Client: A phenylalanine at the very start of the chain marks this site on the tRNA-binding domain of Burkholderia orbicola methionine–tRNA ligase.

The target is: DFAKIDLRIAKIVACQAVEGSDKLLQLTLDVGEEKTRNVFSGIKSAYQPEQLVGKLTVMVANLAPRKMKFGLSEGMVLAASATDEKAEPGLYILEPHSGAKPGMRVK

My starting minibinder is: SEQISLAEFLRIWYEAGGPLSLISAEDIIGYLGDYDEDDEEEREAYELLLAARNSPEAFEEFIEFVESR

Predicted complex (target, then binder):
Amino acid sequence: DFAKIDLRIAKIVACQAVEGSDKLLQLTLDVGEEKTRNVFSGIKSAYQPEQLVGKLTVMVANLAPRKMKFGLSEGMVLAASATDEKAEPGLYILEPHSGAKPGMRVK
Amino acid sequence: SEQISLAEFLRIWYEAGGPLSLISAEDIIGYLGDYDEDDEEEREAYELLLAARNSPEAFEEFIEFVESR
């Protein structure tokens, strides 16, 4: 059943803050498809947009798209946080080792 | 790949032993498409997600929250 999840390498080709949101960044992701995807991600507390553009990360690529106040969200970026609620807070996107390309599946 | 709902993803992930710490409350709220400035809803999602890390009963409550959205 885990194979039903499409974990995929994506390139962040554009990133910007979302007006009216303290929490969300708007990401334009290259996932190895003809069109890029629009994804909203709650990582603004950890990242400025210029830190992210050009980076690769890991996303869930087969979530049903969701219309929200700011537009359509077409996936979800994974971000690591502490497993123990008493640990120091922190939120970290996942970055593949050099050589990975957009569209590669994590299996 | 066939599309799956957020609840389906979370159940598959959890049952396979995937760490819920890779799924932030902020991302869940943002993906559900109803992100407003309501800190209470974000706090509820965060609290339910933390509880879900600790028990199957709490995980079921978390899934009910996700499905209600």

Consultant: All structures and binding changes here are computed, not measured. The template is whichever design leads at the time.

Client: In the binder, Y31 rests on target L63 and R66 and hydrogen-bonds to A64's backbone. E42 pairs with target K23, S5 grazes L63, and G18 has no steady partner. Would S5→T, G18→M, Y31→G and E42→T hurt binding?

Consultant: No, they should help, and this variant becomes the template. M18 reaches target F2, G31 only brushes R66 and M68, T42 loses the salt bridge, and T5 still grazes L63. Covering F2 may contribute, but no substitution is isolated.

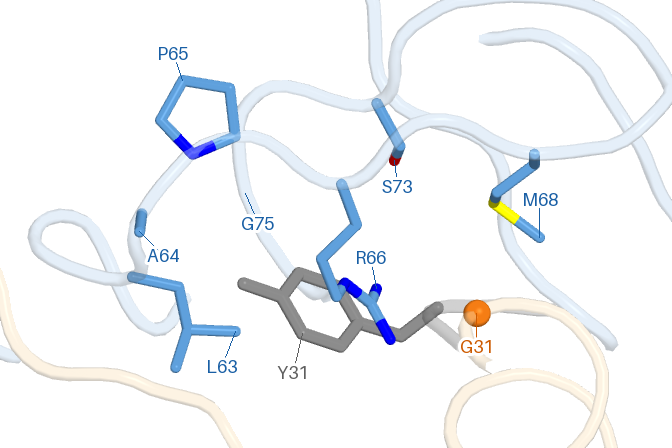
Y31→G near target L63, A64 and R66, with the old side chain gray, the new orange and target residues blue. Throughout, dashed lines are the polar contacts of just the one model drawn; only those that persist from model to model count as bonds in the text.

Client: G30, in helix 2, skims target M68. Is the G30→A variant tighter or looser than the template?

Consultant: Slightly tighter, by prediction, so it is kept. Alanine meets target L24 and M68, probably adding a little hydrophobic contact while steadying the helix.

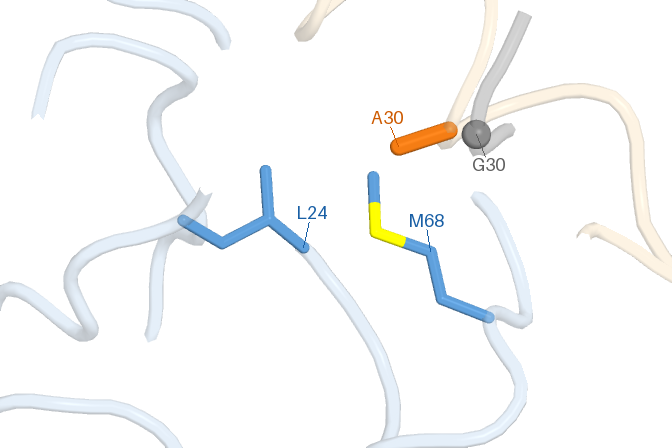
G30→A beside target L24 and M68.

Client: W13, in helix 1, lies against target F2, L7 and L78, while Y46 grazes K23. What's the verdict on W13→L with Y46→W?

Consultant: Unfavorable: much weaker predicted binding, so the template stands. L13 retains only target F2, and W46 has no lasting contact. Leucine is probably too small for this hydrophobic patch, though W46 may share the blame.

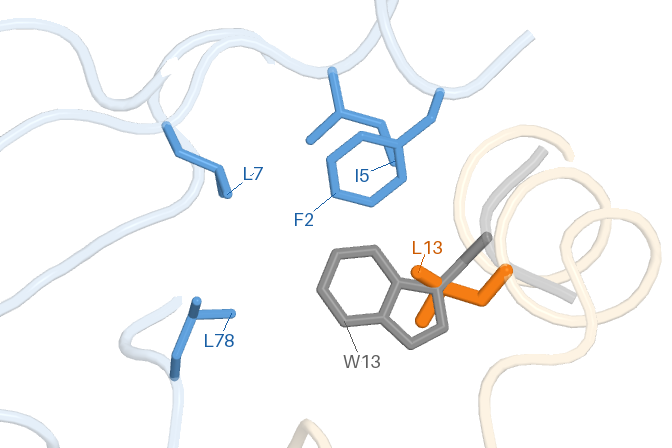
W13→L among target F2, I5, L7 and L78.

Client: Binder S1 hydrogen-bonds to target D6, and S24 to G42's backbone. I12 touches target D1, F2, K4 and I5, beside W13's patch. Before I order S1→T, I12→Y, W13→N and S24→E together, do they hurt?

Consultant: Yes, predicted binding suffers badly, and none is kept. T1 adds a hydrogen bond to target R105, E24 bonds to S81, and Y12 loses F2. Binder N13 has no steady contact, and the pose shifts. Losing tryptophan is again the likely cause, though not isolated.

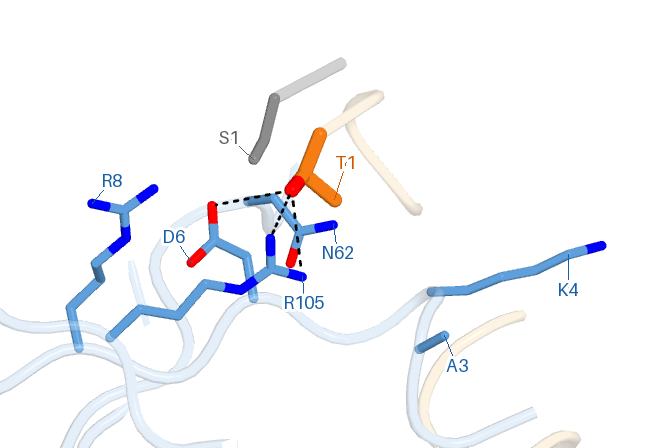
S1→T near target D6, N62 and R105.

Client: Tell me whether I12→R alone, against those same first target residues, affects binding.

Consultant: It doesn't appear to in the predictions, so I12 stays. Arginine forms a salt bridge with target D1 and still lies on K4 and I5. Repulsion from K4 may cancel the gain.

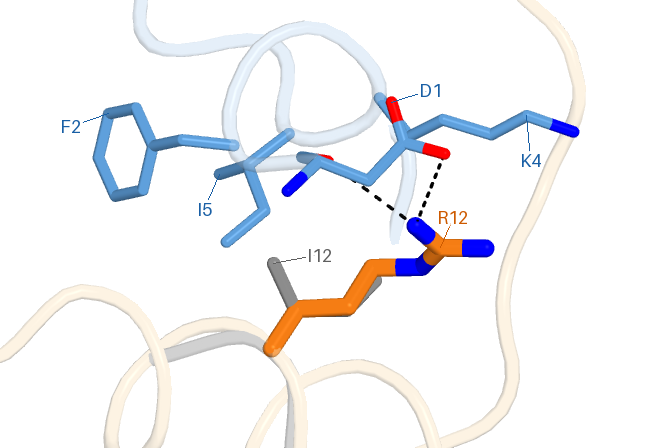
I12→R beside target D1, F2, K4 and I5.

Client: Binder I4 pairs its backbone with target N62 and A64. D27, in helix 2, salt-bridges target R66 and touches M76. Would I4→Y with D27→N hurt?

Consultant: No real effect is expected, and the template stays. Y4 keeps the backbone bonds and reaches target K4. N27 exchanges the salt bridge for hydrogen bonds to target S41 and the G42 and V77 backbones, while binder S1 lets go of D6. Gains and losses may balance.

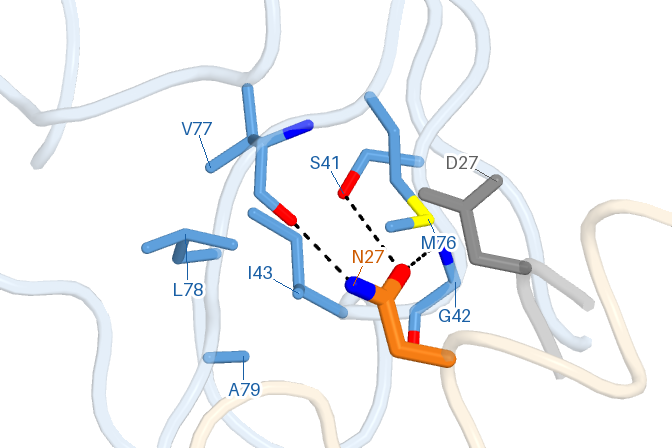
D27→N near target S41, G42, M76 and V77.

Client: Loop residue S24 bonds to target G42, and A30 touches L24 and M68. Is S24→V with A30→L tighter or looser?

Consultant: Tighter, as modelled, making this the template. V24 sits against target G42, and L30 against K23 and L24. More nonpolar contact plausibly helps, since even lysine offers a hydrocarbon stem, but either substitution could be responsible.

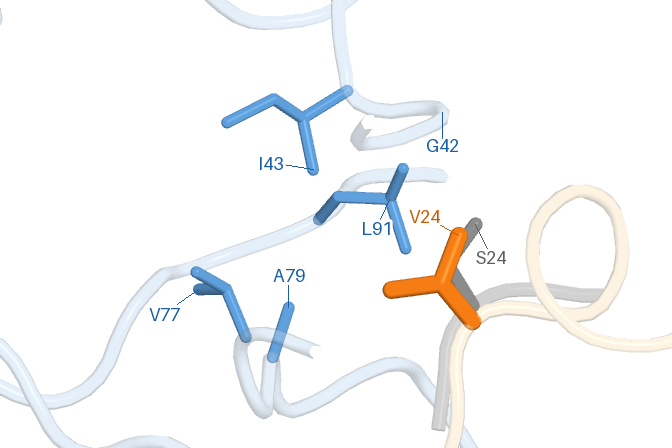
S24→V near target G42, I43 and A79.

Client: Binder E2 bonds through its backbone to target N62, and D34 brushes K69. What's the verdict on E2→S with D34→Y?

Consultant: Indifferent: no real predicted change, so neither is adopted. S2 keeps the bond, which needs no particular side chain, and Y34 finds no steady partner.

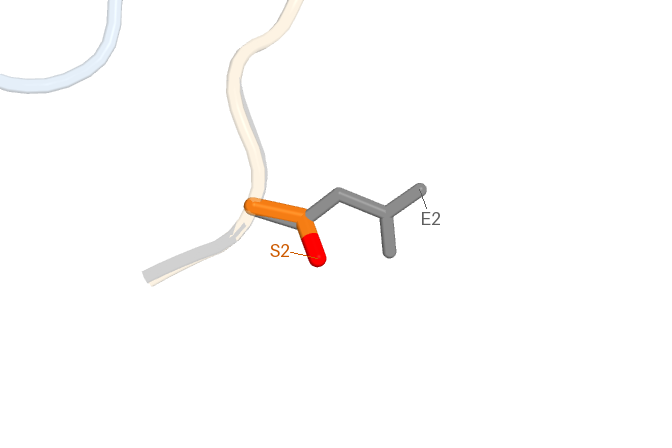
E2→S, with no target residue close enough to draw.

Client: Before I order E2→P at that same loop position, does it hurt?

Consultant: No, it should be essentially neutral, and E2 stays. The bond to target N62 survives, presumably through the carbonyl, since proline has no backbone NH.

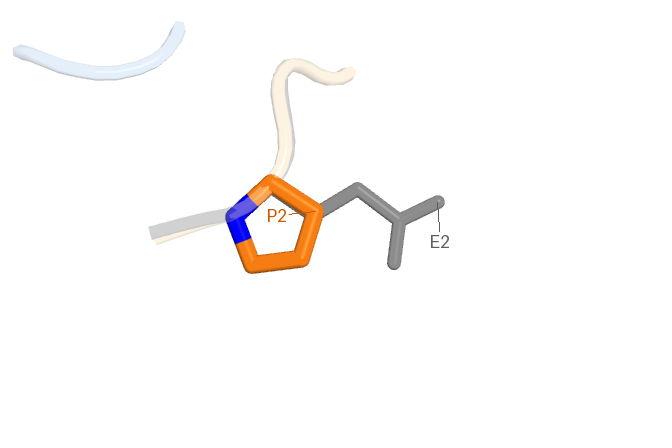
E2→P, with no target residue within drawing range.

Client: In helix 1, F9 nestles among target I5, V60, L63 and M76, and I12 touches F2, K4 and I5. Does F9→M with I12→L affect binding?

Consultant: The predictions suggest not, so the template holds. M9 keeps all but target V60, and L12 trades F2 for D1. Other sizeable hydrophobic residues seem to serve here.

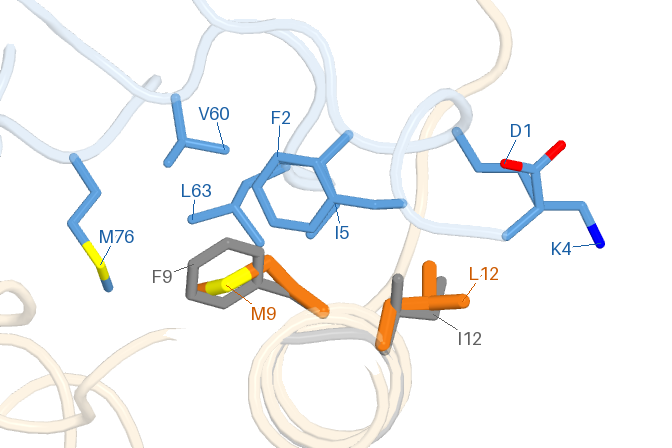
F9→M and I12→L near target K4, I5, V60, L63 and M76.

Client: V24 rests on target G42, G31 and G33 skim the R66 to K69 stretch, and E40 has no steady contact. Would V24→P, G31→F, G33→P and E40→P hurt?

Consultant: Yes, they're predicted to, and are dropped. F31 reaches target F40, R66, M68 and S73, but P24 only grazes the surface, and P33 and P40 hold nothing. The prolines may strain the backbone, or the ring may crowd the interface.

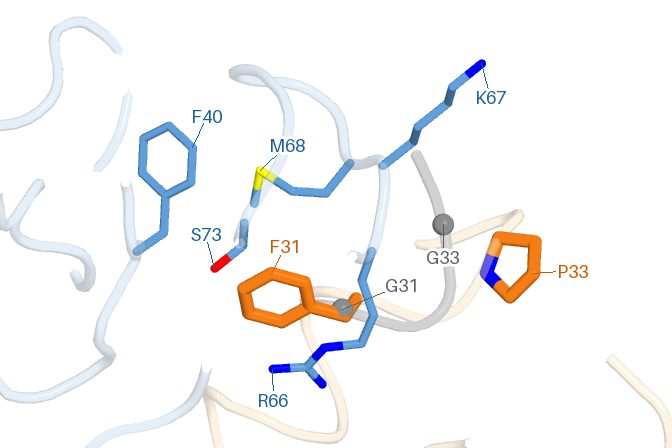
G31→F and G33→P near target F40, R66 and M68.

Client: D27 now touches target S41 and M76 and hydrogen-bonds with G42 and R66. Is D27→N alone tighter or looser?

Consultant: Far looser in the model, so D27 stays. Asparagine keeps those contacts and adds a bond to target V77's backbone, so local contacts don't explain it. Negative charge near target R66 may matter, but then I4→Y or the older template must have masked that cost earlier.

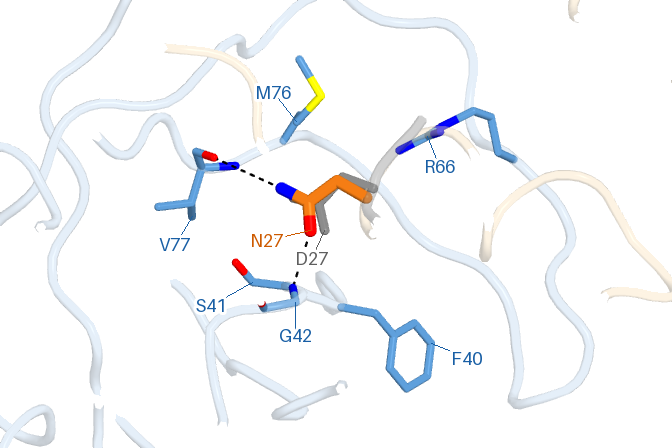
D27→N among target S41, G42, R66, M76 and V77.

Client: What's the verdict on G33→P alone, where the binder's loop skims target K67, M68 and K69?

Consultant: Mildly unfavorable: slightly weaker predicted binding, so glycine remains. Those light touches vanish, as does binder D36's salt bridge to target K69. The loop may need glycine's flexibility.

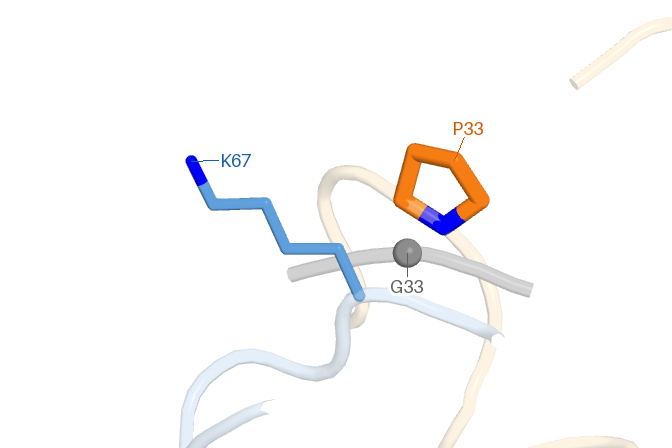
G33→P beside target K67.

Client: Binder L6 leans on target R66, which G31 brushes. Before I order L6→D with G31→E, does the pair hurt?

Consultant: Yes, binding is expected to suffer, so both are discarded. Each acid salt-bridges target R66, but binder D27's backbone loses its bond to that arginine. They may draw R66 out of place, or cost more to strip of water than they repay.

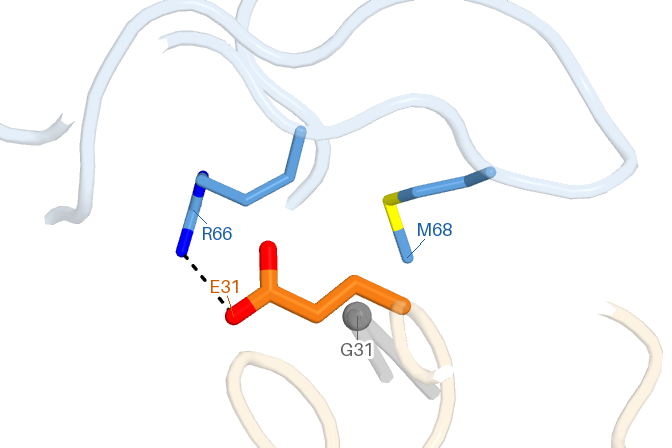
G31→E beside target R66 and M68.

Client: Loop residue L22 lies on target A80 and L94 and pairs its backbone with A79, while T42 has no steady partner. Tell me whether L22→A with T42→E affects binding.

Consultant: It seems to: predicted binding weakens, and the template stays. A22 keeps the backbone bond but loses the side-chain contacts, which E42's restored salt bridge to target K23 probably cannot replace.

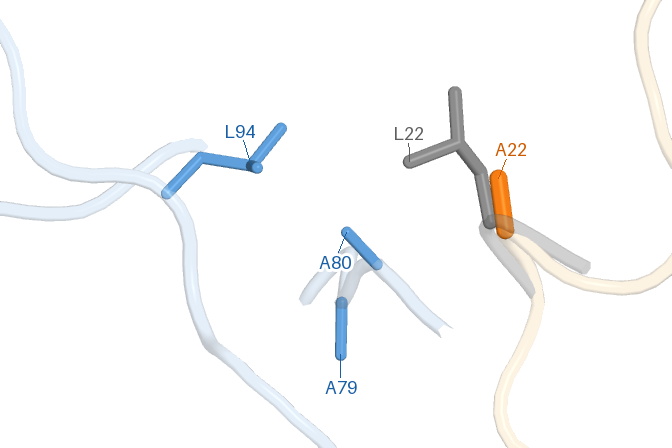
L22→A near target A79, A80 and L94.

Client: Which design comes out best overall?

Consultant: The one carrying S5→T, G18→M, S24→V, G30→L, Y31→G and E42→T. It is predicted to bind far better than the start, with a confidently modelled interface.

Its sequence is: SEQITLAEFLRIWYEAGMPLSLIVAEDIILGLGDYDEDDEETREAYELLLAARNSPEAFEEFIEFVESR

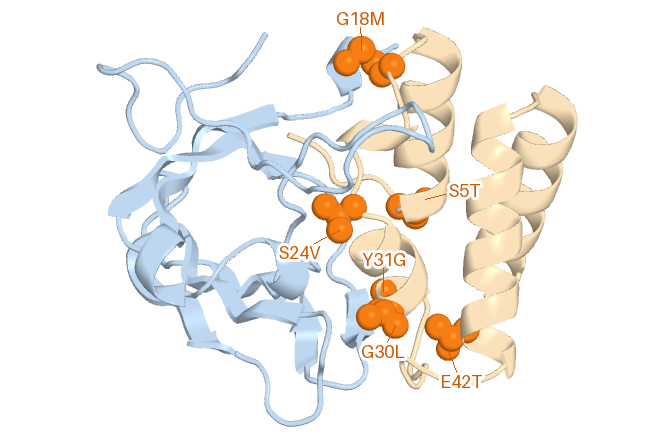
The final complex, with the target pale blue, the binder pale orange and side chains that differ from the start as orange spheres.

Client: So what does this target want from a binder?

Consultant: The predictions favor broad hydrophobic cover: tryptophan at binder position 13 over target F2, L7 and L78, sizeable nonpolar residues at 9 and 12, and leucine at 22 against A80 and L94. Methionine at 18, valine at 24 and leucine at 30 extend that cover, though most of this evidence comes from combined substitutions. Backbone bonds from binder positions 2, 4, 21 and 22 hold the loops against the target, and in this template position 27 strongly prefers aspartate to asparagine.

They argue against shrinking binder W13 or L22, putting proline at 33, or adding acids around target R66, and glycine looks safest at 31. An extra salt bridge or hydrogen bond is no assurance of better predicted binding.